The site on phage tail assembly chaperone G, from Bacillus velezensis, posed a problem of mixed chemistry: greasy helical surfaces lay beside acidic side chains and loops, so a binder had to cover hydrocarbon while accommodating charge.

Target sequence: MAQKKHITIKLYNEKEGKFQTYVAVRKNADYLYEALGLLAEAEELETMREGIPLLKKQIAFVVKYFNKQFTQKQFEEGLEPYEIRDEVSRILSEICGFLPIADIEDKEGQSDFLEQ

The starting design, an 85-residue minibinder: DEDDFELRSENQSARVEDGVVYLSRKGGRSREYRARVPDWVLRRIRKKVRPEELSEEETKKALARIFLFFYFFFTFVRVDFPRRQ

Co-folded model of the target and the binder:
């Protein structure tokens, strides 16, 4: 059997005072088709104003993808504001099979420039 | 590469090279955002944008749409550069 990597997300739960990890399991191809549809919608954006409802639609899709183990409110409150966009994009990219640009493991290092 | 292109305006630039999109704003010398993008997505963008045929005003509009598209669907790595000289 081929081992598959599950898509996960970690959200802070203020009521419990701790982080909770959620795992999305066993998805069919319809989820891929829906994610590709969201990509097509992003391709057609002309203004930032149009992007707001798209982001909300993407979050709703993420909640559905995780079998509603958390609500949209829990998603939005369990992440820092700057993390919301990043986590949505990461999950959509993983669903679509897009490769990440780099595994930046040393984020404290600023850059790894080599000077001669 | 046949998918490579570059668009540049006073306020924004977008460069595509070897499957990576490089985005920068306002001069662009100290900060750049990078994303790995599948070839088929890049071909769709290139076909829509037609970078060889754009006026200056059309280039500004194309850049704005490119920034919106990548902001709302892709995760970026931010690269900061020290000032050159």
């Amino acid at each position: 059997m081929a081992q598959k990597k599950h898509i996960t997300i970690k959200l802070y739960n203020e009521k419990e005072g701790k982080f909770q990890t959620y795992v999305a399991v066993r998805k069919n191809a319809d989820y891929l088709y829906e994610a590709l549809g969201l990509l097509a919608e992003a391709e057609e954006l002309e203004t930032m104003r149009e992007g707001i409802p798209l982001l909300k639609k993407q979050i709703a899709f993420v909640v559905k993808y995780f079998n509603k183990q958390f609500t949209q409110k829990q998603f939005e409150e369990g992440l820092e504001p700057y993390e919301i966009r990043d986590e949505v994009s990461r999950i959509l990219s993983e669903i679509c099979g897009f490769l990440p640009i780099a595994d930046i493991e040393d984020k404290e290092g600023q850059s790894d420039f080599l000077e001669q | 590469d046949e998918d490579d292109f570059e668009l540049r305006s006073e306020n924004q630039s977008a460069r595509v090279e070897d499957g990576v999109v490089y985005l920068s704003r306002k001069g662009g010398r100290s900060r750049e955002y990078r994303a790995r993008v599948p070839d088929w997505v890049l071909r769709r963008i290139r076909k829509k944008v037609r970078p060889e045929e754009l006026s200056e005003e059309e280039t500004k509009k194309a850049l704005a749409r490119i920034f919106l598209f990548f902001y709302f669907f892709f995760t970026f790595v931010r690269v900061d550069f020290p000032r050159r000289q």

All structures and binding outcomes here came from computational prediction, and none was measured in an experiment. Each step mutated one binder residue in the working design, the best so far.

## Step 1: position 41

The first mutation was V to I at position 41, in helix 1, where valine grazed target L39 and F98. Predicted binding was essentially unchanged. Isoleucine sat more snugly against both, to no apparent benefit, and valine stayed.

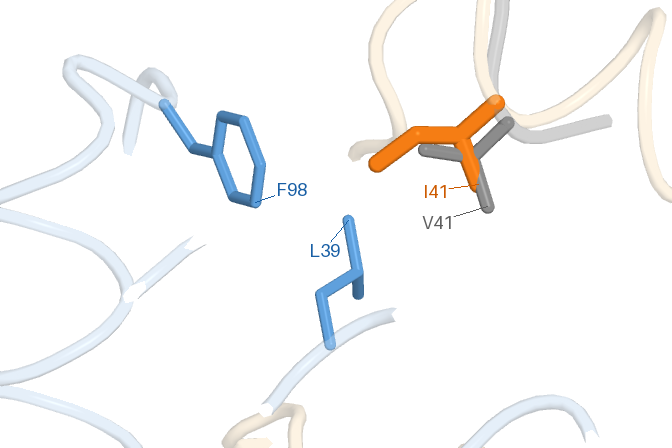
V to I at position 41 beside target L39 and F98, with the old side chain gray, the new one orange and target residues blue. Throughout, dashed lines are the polar contacts of just the one model drawn; the text goes by what most predictions agree on, which may be fewer bonds.

## Step 2: position 73

F to G at position 73 removed a helix 2 ring nestled among target L38, L39, A42, L92 and F98. The modelled interface deteriorated sharply. Glycine only brushed L39 and A42, and the binder shifted, probably because this hydrophobic pocket was left empty.

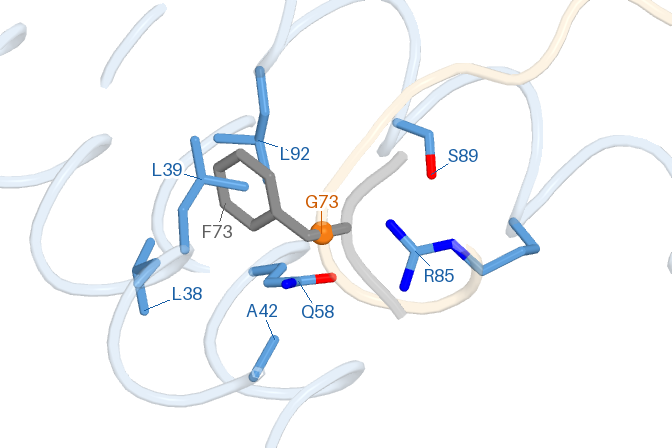
F to G at position 73, with target L38, L39, A42 and L92.

## Step 3: position 74

The neighboring loop phenylalanine rested on target F98. With F to N at position 74, the design was far inferior by the score. No reliable binding arrangement emerged; a polar amide was presumably a poor partner for an aromatic surface.

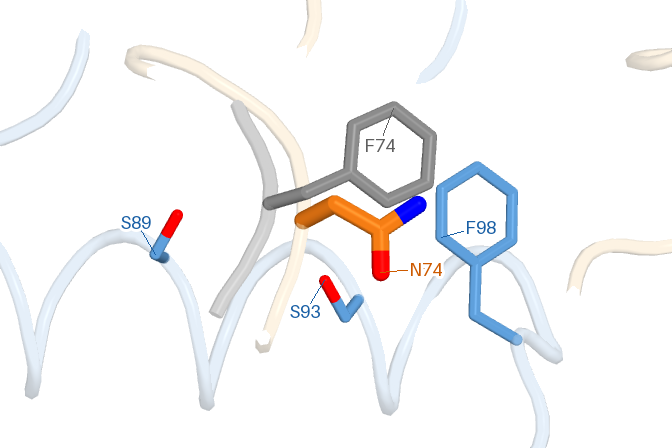
F to N at position 74, with target S89, S93 and F98.

## Step 4: position 69

F to L at position 69 replaced a helix 2 ring lying against target L39, A42 and E43. Predicted binding improved, and this became the working design. Leucine kept A42 and E43, while binder F74 picked up L39 and the backbone of binder F73 hydrogen-bonded to target S89. The smaller side chain may have let its neighbors settle closer.

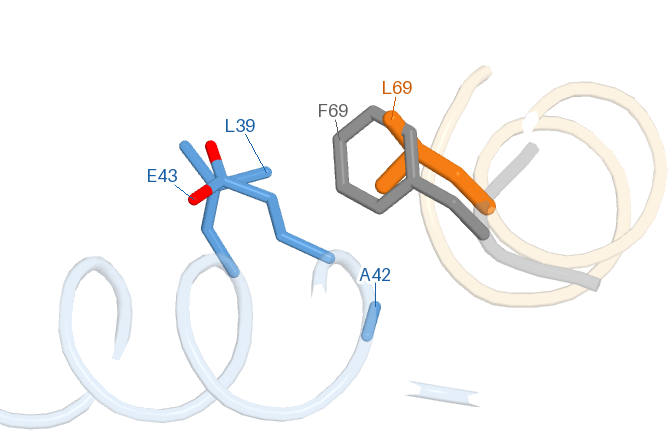
F to L at position 69, with target L39, A42 and E43.

## Step 5: position 77

In strand 5, valine touched target I101 and I104 until V to W at position 77. The variant was inferior by the score. Tryptophan met P100 and I104, and binder R36 left target L99, suggesting that the indole was too bulky to fit without disturbance.

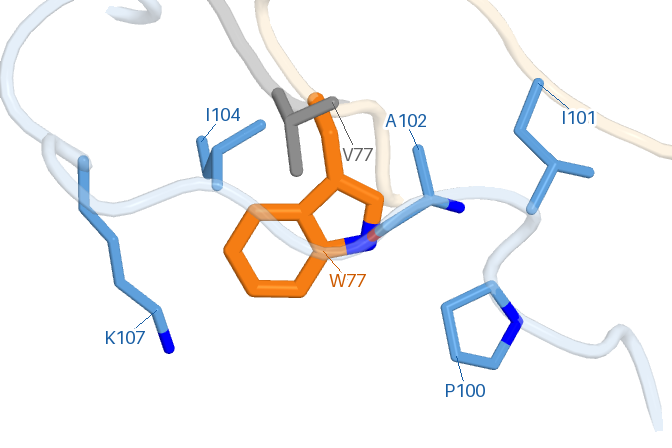
V to W at position 77, with target P100, I101 and I104.

## Step 6: position 41

V to F at position 41 enlarged a side chain that skimmed target L39, E43 and F98. Predicted binding was reduced. The ring lay against L39 and E43, but binder W40 lost its hold on L39. Where isoleucine had been tolerated, phenylalanine probably crowded its neighbor.

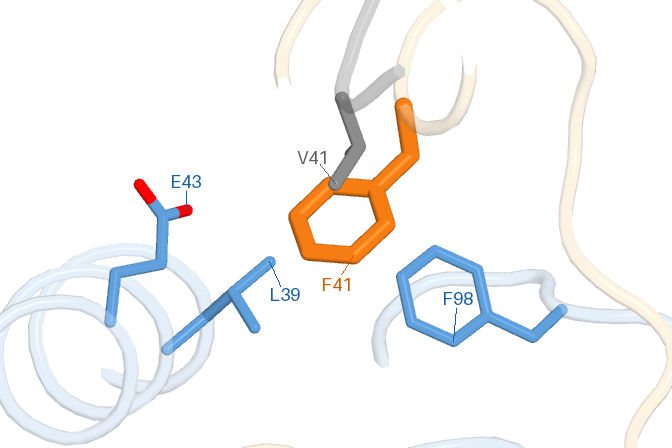
V to F at position 41, with target L39, E43 and F98.

## Step 7: position 70

F to K at position 70, in helix 2, changed a residue that made only glancing contact with target R85. The modelled interface deteriorated badly. Lysine found no stable partner, and the bond from binder F73 to target S89 disappeared. Those contacts hardly explained so large a drop; the ring may have supported the binder's own fold.

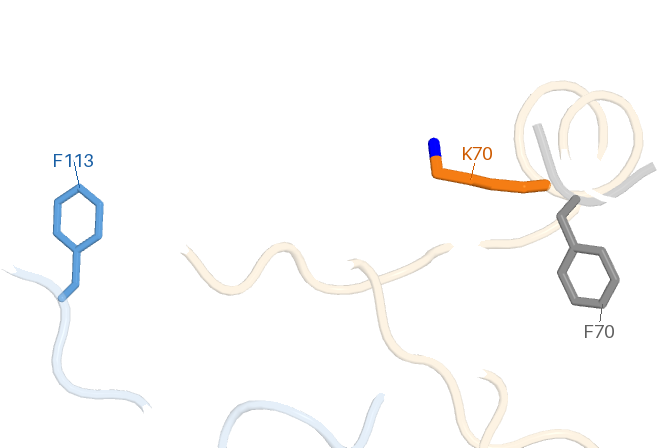
F to K at position 70, with target F113.

## Step 8: position 74

Binder F74 now covered both L39 and F98 of the target. F to A at position 74 greatly reduced predicted binding. Alanine offered just a backbone hydrogen bond to target S89, and binder W40 came off F98. Taken with asparagine, this suggested a need for substantial nonpolar bulk.

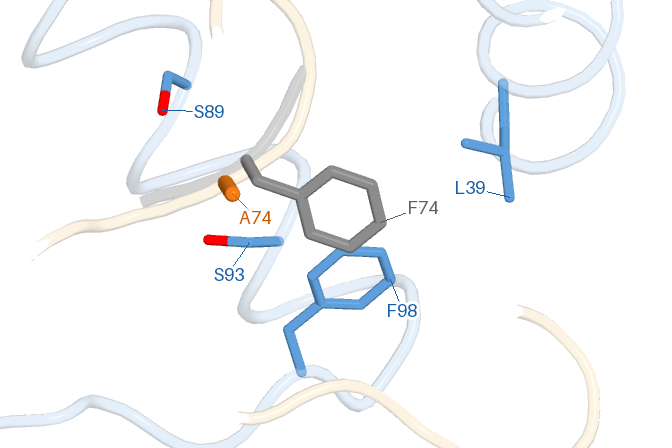
F to A at position 74, with target L39, S89 and F98.

## Step 9: position 76

F to D at position 76 put an acid in place of a loop ring that leaned on target R85. The result was far inferior by the score. Despite the nearby arginine, aspartate made no lasting contact, and the binder moved. A short, charged group probably could not replace the hydrophobic surface.

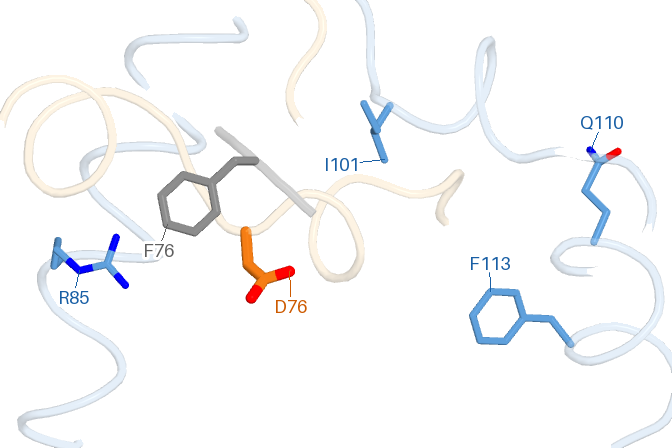
F to D at position 76, with target R85, Q110 and F113.

## Step 10: position 48

K to E at position 48 reversed a helix 1 charge that formed salt bridges with target E43 and E44. Predicted binding fell steeply, and the binder could no longer be placed with confidence. Repulsion between carboxylates was the likely cause.

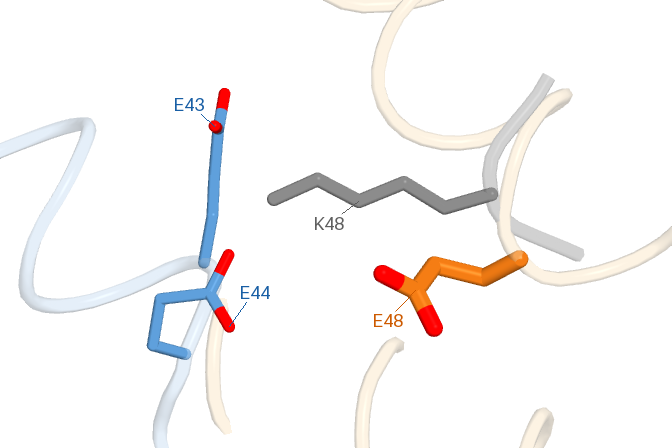
K to E at position 48, overlaid on the earlier design's pose, with target E43 and E44.

## Step 11: position 76

F to L at position 76 again replaced the ring against target R85. The modelled interface improved, and the mutation was carried forward alongside L69. Leucine contacted target Q110 and F113, while binder R78 gained packing and a salt bridge with target E108. Unlike aspartate, leucine kept the position greasy, and its shape apparently suited the target's C-terminal stretch better than a ring did.

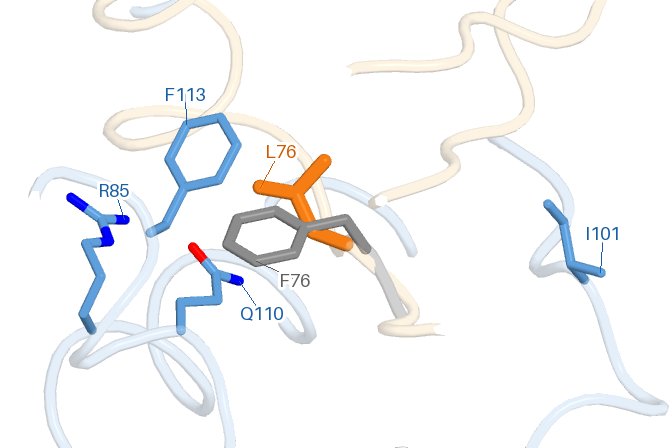
F to L at position 76, with target R85, Q110 and F113.

## Step 12: position 77

V to I at position 77 lengthened a side chain now resting on target I104. The two designs were comparable by the score, so valine remained. Isoleucine also reached I101 and E105, but the broader contact brought no evident gain.

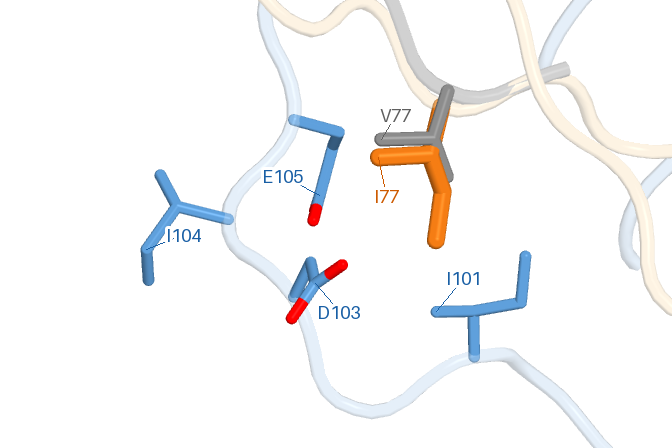
V to I at position 77, with target I101, I104 and E105.

## Step 13: position 71

Y to Q at position 71 altered a helix 2 residue that lay against target R85, F113 and L114 and hydrogen-bonded to R85 through its backbone. Predicted binding was much reduced. Glutamine merely grazed target M48, R85 and S89, and binder R31 and Y33 lost their polar links to target D112. The ring had probably helped hold the target's tail in place.

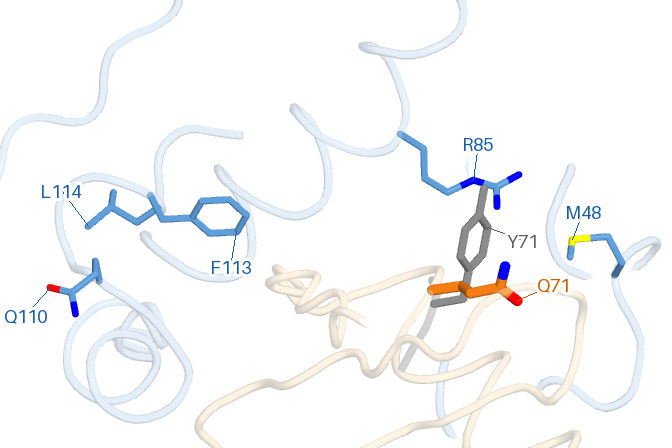
Y to Q at position 71, with target M48, R85, F113 and L114.

## Step 14: position 73

F to G at position 73 was tried in the updated design, where the ring's pocket also included target C96. The modelled interface deteriorated severely. Glycine scarcely reached L39 and A42, and binder K48 and R65 lost their bonds to target E43. The leucines adopted since evidently could not compensate for a vacant pocket.

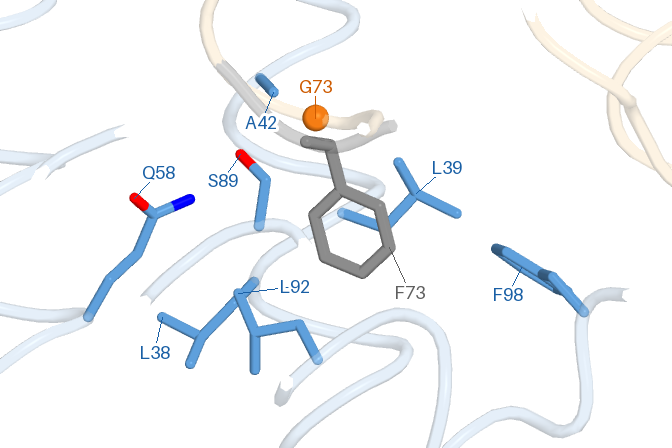
F to G at position 73, with target L38, L39, A42, L92 and F98.

## Step 15: position 44

In helix 1, arginine formed a salt bridge with target E43. R to F at position 44 proved markedly inferior by the score. Phenylalanine lay against E43 but could not balance its charge, and binder R65 lost its bridge to target E46. This acidic patch seemed to need a cation.

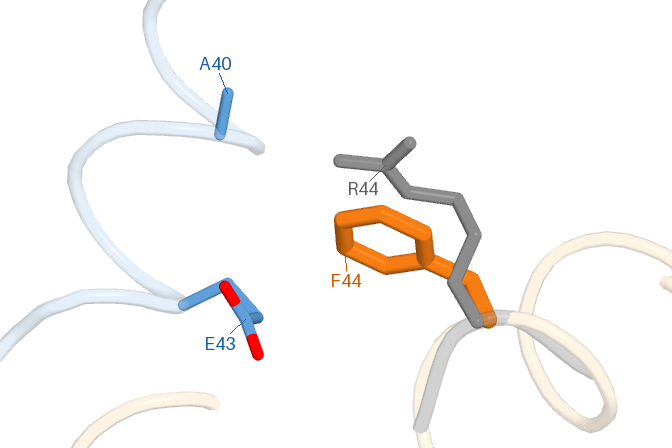
R to F at position 44, with target A40 and E43.

## Step 16: position 79

V to F at position 79 swapped a strand 5 valine that touched target I104. Predicted binding was about unchanged, and the working design stood. The ring met target E105 and binder R36 reached I104, perhaps offsetting the contacts lost by binder L23 with target F113 and by binder R31 and Y33 with target D112.

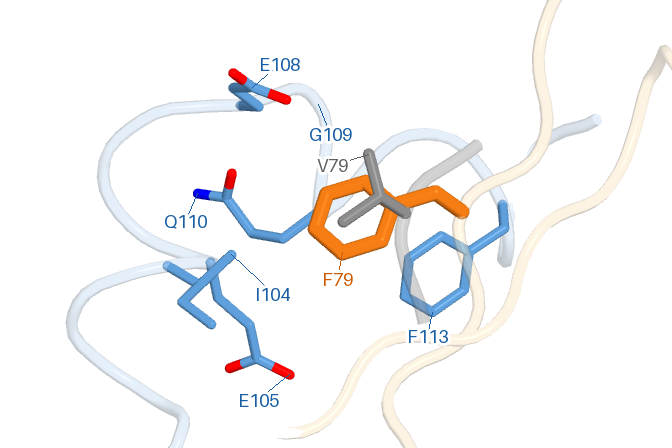
V to F at position 79, with target I104, E105 and F113.

## Step 17: position 71

Y to S at position 71 took away the ring lying against target R85, F113 and L114. Predicted binding dropped heavily. Serine made only a backbone hydrogen bond to target S89, while binder Y33 and R78 let go of target D112 and E108, respectively. As with glutamine, polarity seemed no substitute for a broad aromatic face.

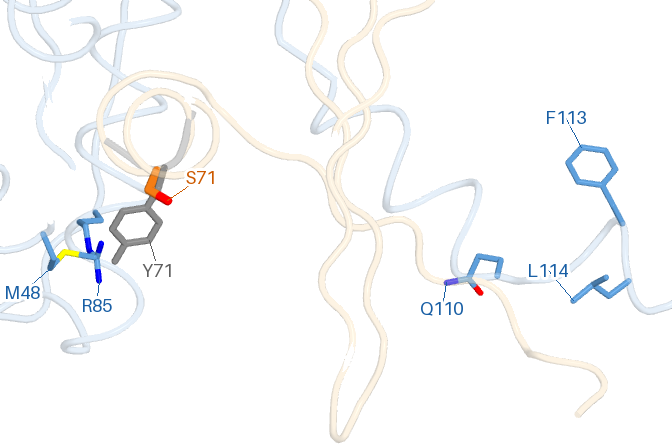
Y to S at position 71, with target R85, F113 and L114.

## Step 18: position 79

V to M at position 79 put a flexible chain where valine met target I104. The modelled interface deteriorated. Methionine held no consistent contact, the binder shifted, and the same links to target D112 and F113 broke as with phenylalanine. The difference may have been that methionine gained nothing in exchange.

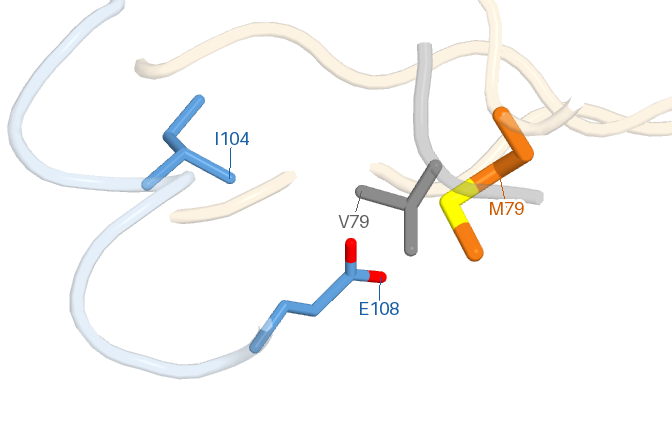
V to M at position 79, with target I104 and E108.

## What the target wanted

The best design came from step 11 and carried F to L at positions 69 and 76. It was superior to the start by the score, with a confidently predicted interface.

Final sequence: DEDDFELRSENQSARVEDGVVYLSRKGGRSREYRARVPDWVLRRIRKKVRPEELSEEETKKALARIFLLFYFFFTLVRVDFPRRQ

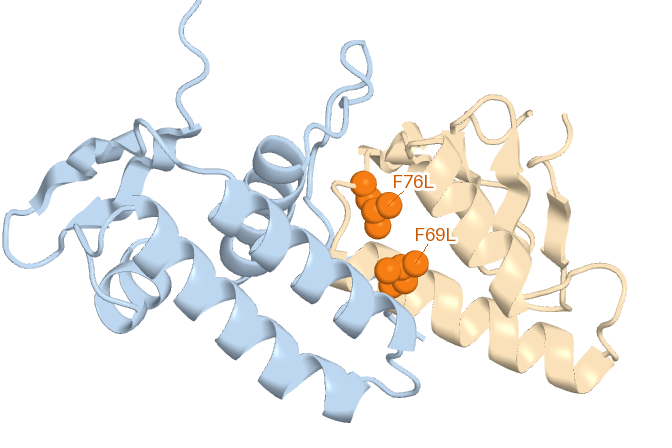
The final complex, target pale blue and binder pale orange, with side chains that differ from the start as orange spheres.

The predictions favored a hydrophobic center: binder F73 in the pocket around target L38, L39, A42 and L92, binder F74 over target L39 and F98, and binder Y71 against target R85, F113 and L114. Binder F70 mattered too, possibly indirectly. Binder W40, L68 and F72 added hydrophobic contact but were never varied. At binder positions 69 and 76, leucine was preferred to phenylalanine.

Around that center, the predictions favored positive charge at binder positions 44 and 48, facing target E43 and E44. The untested binder R31, R65 and R78 likewise paired with acids. Valine sufficed at binder positions 41, 77 and 79, where larger residues were neutral at best. The changes to avoid were small or polar replacements for the central aromatics, an acid at position 76, bulky rings at 41 and 77, methionine at 79, and removing or reversing the charges opposite the target's glutamates.